# Reading a nanobody interface with an Lcl C-terminal domain

The starting design is a nanobody that rests its three CDR loops and part of its framework against the strands and loops of an Lcl C-terminal domain-containing protein from Flavobacteriaceae.

Target: MKQKLNILLAFLLLTTVNSFAQGKGDTTTKYSIGQNVPELGGIVFYLDATGKHGLVCAPQDQSTGSQWHYGAFTNTKSYDSIVGTGKANTSKIIVSQGVKPYAAKLCYDLELNGFSDWYLPSKKELSLMFSNIGRGAKSPNTNIGNFASDFYWSSTELDLNFAWAQYFLIGNIFTDLKNHECRVRAVRSF

Starting nanobody: QVQLQESGGGLVQAGGSLRLSCAASGFDVSNYIMGWYRQAPGKEREFVAWIFTRGETIYADSVKGRFTISRDNAKNTVYLQMNSLKPEDTAVYYCARKGSRSGRTRRYWGQGTQVTVSS

This is the structural model for those sequences.
């Protein structure tokens, strides 16, 4: 009768101590929205649920005015508009439009801060740049991305003639003709 | 040759109305985002309104519900109807075609038109 109480208490103490020690390791690697992280190449504007992966924008615009198209209107089929689709959209635009300079090409060719995997943001990725680090963000993150009060291209195509863009003064999302000029801000995933 | 010519400014009493016109030549206004900016003495030039190529319009909060941007493609002309004018609306008004730089570009095509609102 005396032996069963001592064994049970010893096992409970050992198991509880070991459980607490194993759970402490992960919190030091999380990032925050608005954080400038040179090791990631720029400013964090999107995080997944873990806080360890997301999207950064380049610290500066790649152009103050570039066309979306290469000099002729084509269907690039870069129609995806959600988070995580801007890189694939950019690749589709490059495959269709080739080597001449235009918005997606500027991002695709960019080598910056030790990275070469920059891309033109999708419609939703661009919208998160406005709302999380642009003029749409709350203090202290209001325009920490240093965006101009101007029009910015997304990689999301509407149709043969039009692509999606956003006005970074007030956040209006709209379409414009692919031969018109908008600003370009590259992003990358980490 | 691309030109923008503003007209229709003047002196008006508070609560009054003016209609500004921007006659364009050398391009079709229907193919561009067209708009209005204004600059009051000692202030930065500020956005007033845009009309987009597909016809959607947007406004600065300070003029919403009082100002209306429109265009007449047959006349190649953009308008700004300004109602319920206030002394704070006193400025030089500039027609704009969307360019490569926002807000501060010196690439508008007119001299602007003075609007003065007296109390």
């Amino acid at each position: 009768m005396k032996q069963k109480l001592n064994i049970l208490l010893a096992f409970l103490l050992l198991t509880t101590v070991n459980s607490f020690a194993q759970g402490k390791g992960d919190t030091t690697t999380k990032y925050s929205i608005g954080q400038n992280v040179p090791e990631l190449g720029g400013i964090v504007f999107y995080l997944d649920a873990t806080g360890k992966h997301g999207l950064v924008c380049a610290p500066q615009d790649q152009s103050t005015g570039s066309q979306w198209h290469y000099g002729a209107f084509t269907n690039t089929k870069s129609y995806d508009s959600i988070v995580g689709t801007g890189k694939a959209n950019t690749s589709k635009i490059i495959v269709s439009q080739g080597v001449k300079p235009y918005a997606a090409k500027l991002c695709y060719d960019l080598e910056l801060n030790g990275f070469s995997d920059w891309y033109l943001p999708s419609k939703k990725e661009l919208s998160l740049m406005f709302s999380n680090i642009g003029r749409g963000a709350k203090s202290p993150n209001t325009n920490i991305g240093n965006f101009a009060s101007d029009f910015y291209w997304s990689s999301t195509e509407l149709d043969l003639n039009f692509a999606w863009a956003q006005y970074f003064l007030i956040g209006n999302i709209f379409t414009d003709l692919k031969n018109h000029e908008c600003r370009v801000r590259a992003v990358r995933s980490f | 040759q691309v030109q923008l010519q503003e007209s229709g400014g003047g002196l008006v009493q508070a609560g009054g109305s003016l209609r500004l016109s921007c006659a364009a030549s050398g391009f079709d206004v229907s193919n561009y985002i067209m708009g209005w900016y204004r600059q009051a003495p000692g202030k930065e030039r500020e956005f007033v309104a845009w009309i987009f190529t597909r016809g959607e319009t947007i406004y600065a909060d300070s003029v919403k519900g009082r100002f209306t941007i429109s265009r007449d493609n047959a006349k190649n002309t953009v308008y700004l109807q300004m109602n319920s004018l206030k002394p704070e609306d006193t400025a030089v008004y500039y027609c704009a075609r969307k360019g490569s730089r926002s807000g501060r570009t010196r690439r508008y095509w007119g001299q602007g038109t003075q609007v003065t609102v007296s109390s």

Numbering runs sequentially along each chain, not by an antibody scheme. The binder's I33, W50 and F52 cover an aromatic patch formed by target F151, Y167 and F174. Nearby, binder R54 lies against target F162, while CDR1 meets target H180. All structures and binding outcomes here come from computation, not experiment.

Each variant makes one edit to the parent, the best design so far.

## 1. S102→R

Does a long, positive side chain help in CDR3? With S102→R, predicted affinity is about unchanged, and the parent stays. Serine has no steady partner and arginine only grazes target T64, which suggests little to gain here.

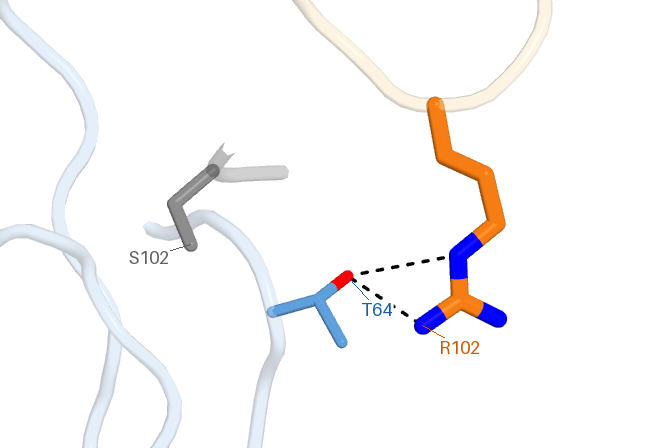
S102→R near target T64, with the old binder laid onto the new pose; the old side chain is gray, the new one orange and the target blue. Only one of the repeated predictions is pictured each time, with dashes for its possible hydrogen bonds; the discussion ignores those that don't recur across predictions.

## 2. I58→A

What happens when I58→A trims a CDR2 side chain to a methyl group? Predicted affinity rises, and this variant becomes the parent. Isoleucine lies against target Y167, I170 and N172, whereas alanine keeps only N172. However, N172 now also meets binder F52 and forms a backbone hydrogen bond with binder T57. Less bulk may let CDR2 settle closer.

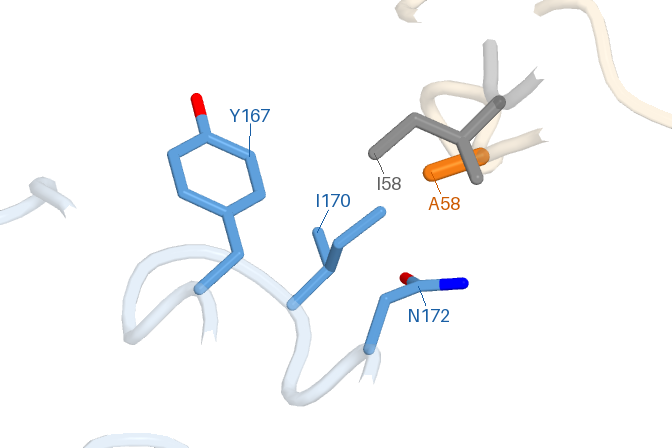
I58→A beside target Y167, I170 and N172.

## 3. S100→V

Is a nonpolar group useful in place of this CDR3 hydroxyl? S100→V leaves predicted affinity level and is not kept. Serine brushes target N179, H180 and E181, while valine rests on H180. Binder R54 also gains a hydrogen bond to target T175, but these changes bring no clear benefit.

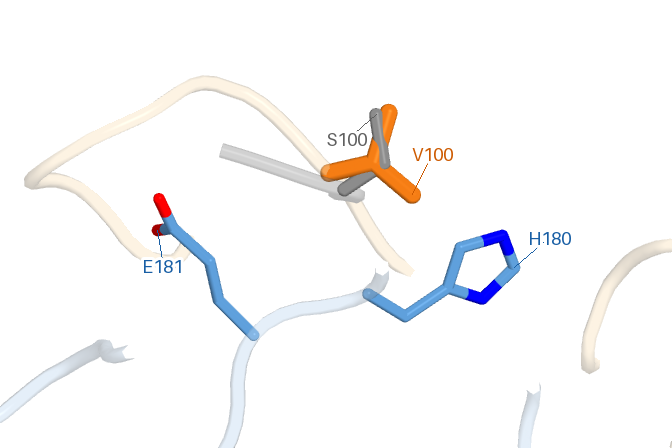
S100→V with target H180 and E181.

## 4. R107→Y

How does CDR3 take R107→Y, which trades a charge for an aromatic ring? Predicted affinity increases, and the edit joins A58 in the parent. Arginine skims target D150 and F151, and tyrosine touches these and S149 just as lightly.

Elsewhere, binder N31 gains a backbone hydrogen bond to target H180 and binder R54 a hydrogen bond to target T175, while binder K98 loses its salt bridge to target D176. The benefit may be indirect, but these mixed changes do not settle its cause.

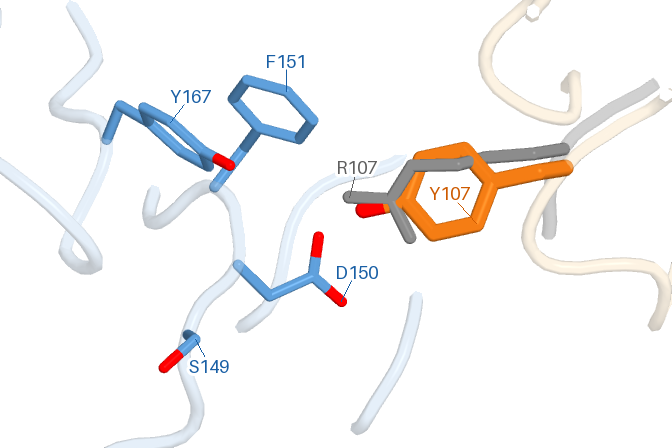
R107→Y with target S149, D150, F151 and Y167.

## 5. A58→V

Would an intermediate size suit CDR2 position 58? Predicted affinity falls sharply with A58→V, so alanine stays. Valine keeps the contact with target N172 and adds I170. Since both valine and isoleucine trail alanine, a branched side chain probably holds CDR2 in a less favorable position, even though it touches more of the target.

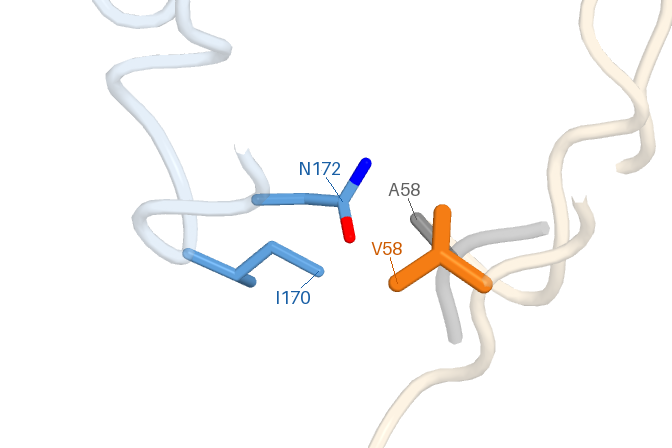
A58→V beside target I170 and N172.

## 6. T53→V

What follows when T53→V swaps a CDR2 hydroxyl for a methyl? Predicted affinity is higher, and V53 is carried forward. Threonine's hydrogen bond to target D176 gives way to packing against target F162 and L177. The two side chains are similar in shape, so the gain likely comes from matching a nonpolar surface to nonpolar neighbors.

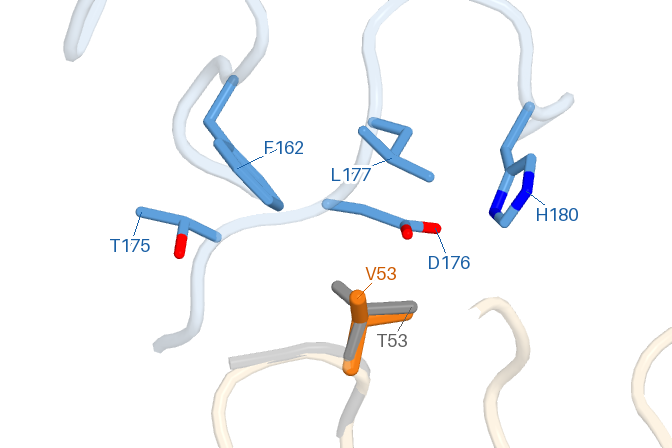
T53→V among target F162, T175, D176, L177 and H180.

## 7. R54→T

Can a short, polar residue serve next door in CDR2? R54→T makes predicted affinity much lower, and the parent keeps arginine. Threonine still meets target F162 and hydrogen-bonds to T175, but it does not reach L158, and binder V53 loses target L177. Arginine's reach may be part of what seats this loop.

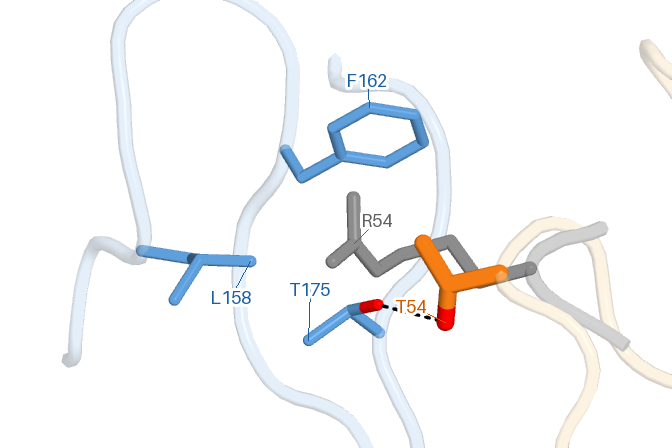
R54→T with target L158, F162 and T175.

## 8. V53→W

How does a large aromatic ring fare at position 53? Predicted affinity decreases steeply with V53→W, which is dropped. Tryptophan keeps target F162 but loses L177. Binder Y107 gains packing on target F151, while binder N31 loses its bond to target H180. The ring seems too bulky to fit without shifting its surroundings.

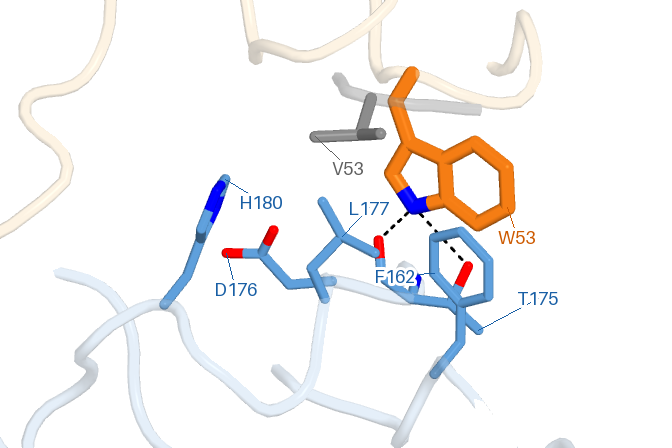
V53→W among target F162, T175, D176, L177 and H180.

## 9. V53→I

And what of V53→I, which adds a single carbon? Predicted affinity holds steady, so valine remains. Isoleucine lies against the same target pair, F162 and L177, although binder N31 again loses its bond to target H180. The site appears to accept either modest aliphatic side chain.

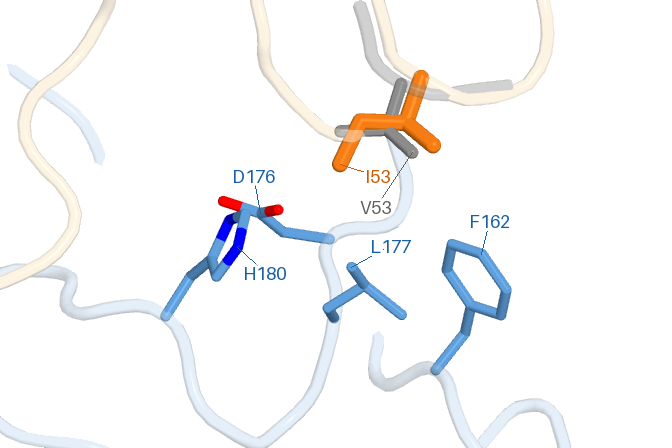
V53→I among target F162, D176, L177 and H180.

## 10. F52→K

What does F52→K do by putting a flexible, charged chain in CDR2? Predicted affinity falls far below that of the parent, which stands. Phenylalanine sits on target F151 and F174. The lysine variant cannot be placed reliably, so its contacts are unknown, but a charge would plausibly be costly to bury against those rings.

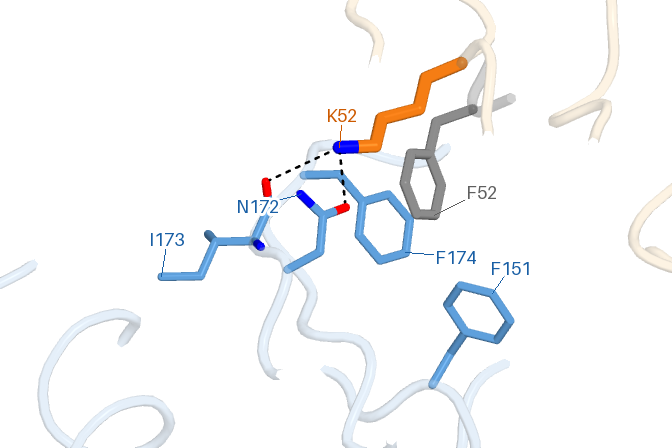
F52→K with target F151, N172, I173 and F174.

## 11. N31→L

Does CDR1 benefit from a hydrophobic residue? Predicted affinity hardly moves with N31→L, and the parent is unchanged. Both residues hydrogen-bond to target H180 through the backbone, an interaction that need not depend on the side chain.

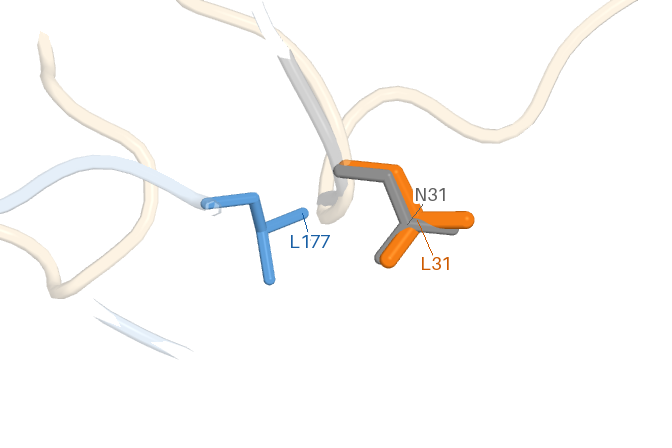
N31→L near target L177.

## 12. R54→Y

Could tyrosine take arginine's place in CDR2? R54→Y brings a large decrease in predicted affinity and is set aside. The ring preserves packing on target L158 and F162 but loses the hydrogen bond to T175, whose backbone now bonds to binder E56. Taken with the threonine variant, this suggests that position 54 needs reach and hydrogen bonding together, or perhaps the positive charge itself.

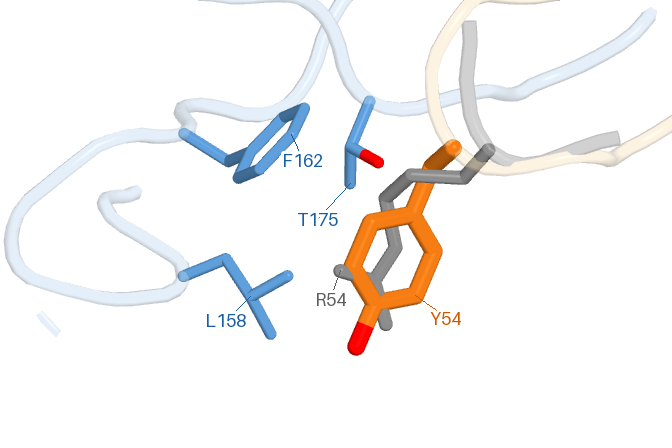
R54→Y with target L158, F162 and T175.

## 13. F52→V

How does a smaller hydrophobic residue compare at position 52? Predicted affinity is lower with F52→V, so phenylalanine stays. Valine retains target F174 but loses F151. The setback is milder than with lysine, consistent with a site that prefers nonpolar groups and rewards one broad enough to span both rings.

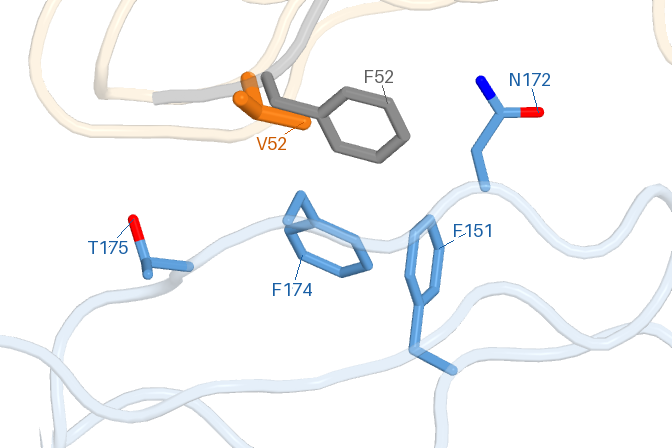
F52→V with target F151, N172, F174 and T175.

## 14. R106→K

Does the kind of positive group matter at this CDR3 position? R106→K gives much the same predicted affinity and is not adopted. Lysine, like arginine, forms a salt bridge with target D150 while sitting near the positive target R183, so the electrostatic balance is probably similar.

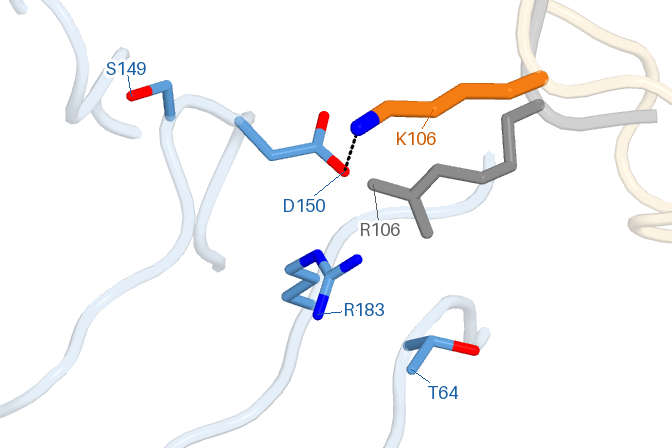
R106→K with target T64, S149, D150 and R183.

## 15. N31→S

What about a smaller polar residue in CDR1? After N31→S, predicted affinity is comparable, and asparagine stays. The backbone hydrogen bond to target H180 persists, as it does with leucine, so the side chain appears to matter little.

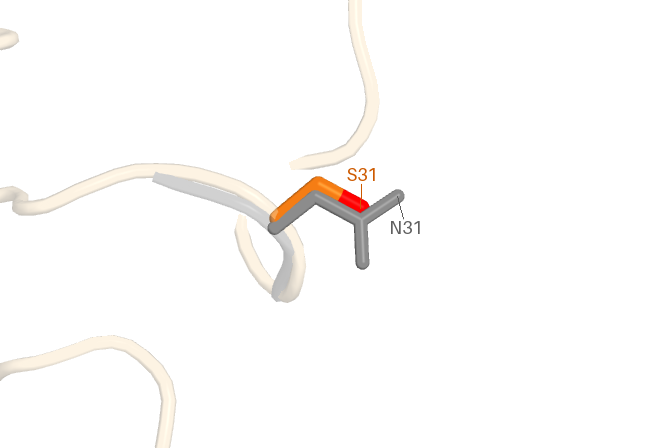
N31→S, with no target residue close enough to be drawn.

## 16. R106→G

What if R106→G removes the CDR3 side chain altogether? Predicted affinity stays about level, and the parent is retained. Glycine has no steady target contact. Losing the attraction to target D150 may be offset by relief from repulsion by R183, or the salt bridge may simply contribute little.

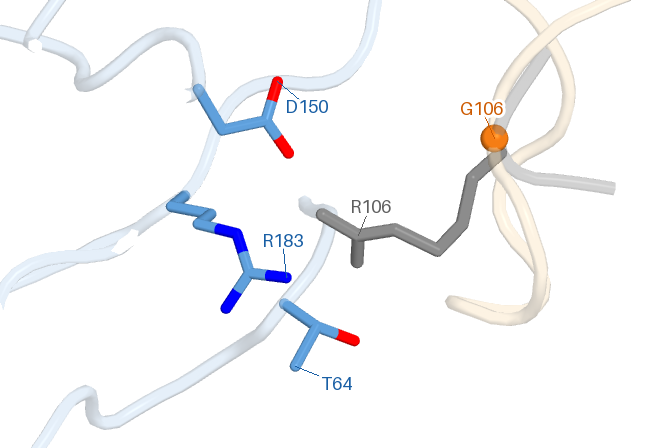
R106→G with target T64, D150 and R183.

## What this target wants from a binder

The best design in the series carries I58→A, R107→Y and T53→V. Its predicted affinity is much higher than that of the starting design, and its interface is modelled with confidence.

Final nanobody: QVQLQESGGGLVQAGGSLRLSCAASGFDVSNYIMGWYRQAPGKEREFVAWIFVRGETAYADSVKGRFTISRDNAKNTVYLQMNSLKPEDTAVYYCARKGSRSGRTRYYWGQGTQVTVSS

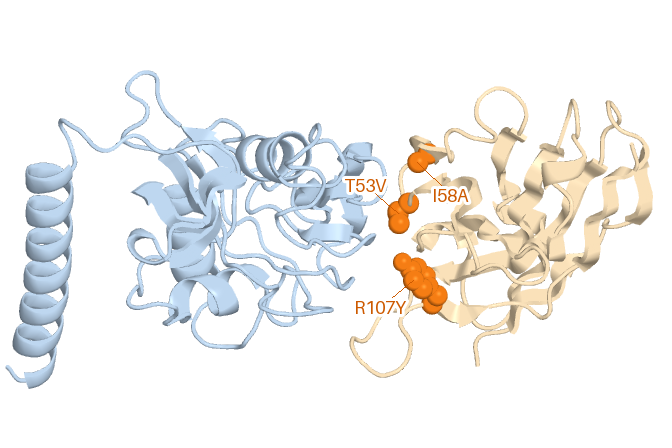
The whole final complex, with the target pale blue, the binder pale orange and the side chains that differ from the start as orange spheres.

The predictions favor a closely fitted CDR2. That means an aromatic residue at 52 spanning target F151 and F174, valine or isoleucine at 53 against target F162 and L177, arginine at 54 reaching target L158, F162 and T175, and a small alanine at 58 beside target N172. In CDR3 they prefer tyrosine to arginine at 107, for reasons the contacts leave unclear.

Binder I33, F47, W50 and K98 complete the modelled cover of the aromatic patch, and Y32 rests on target H180, though no variant tests them. Binder positions 31, 100, 102 and 106 tolerate the substitutions tried. The edits to avoid, by these predictions, all lie in CDR2: a charged or smaller residue at 52, a bulky ring at 53, threonine or tyrosine at 54, and a branched side chain at 58.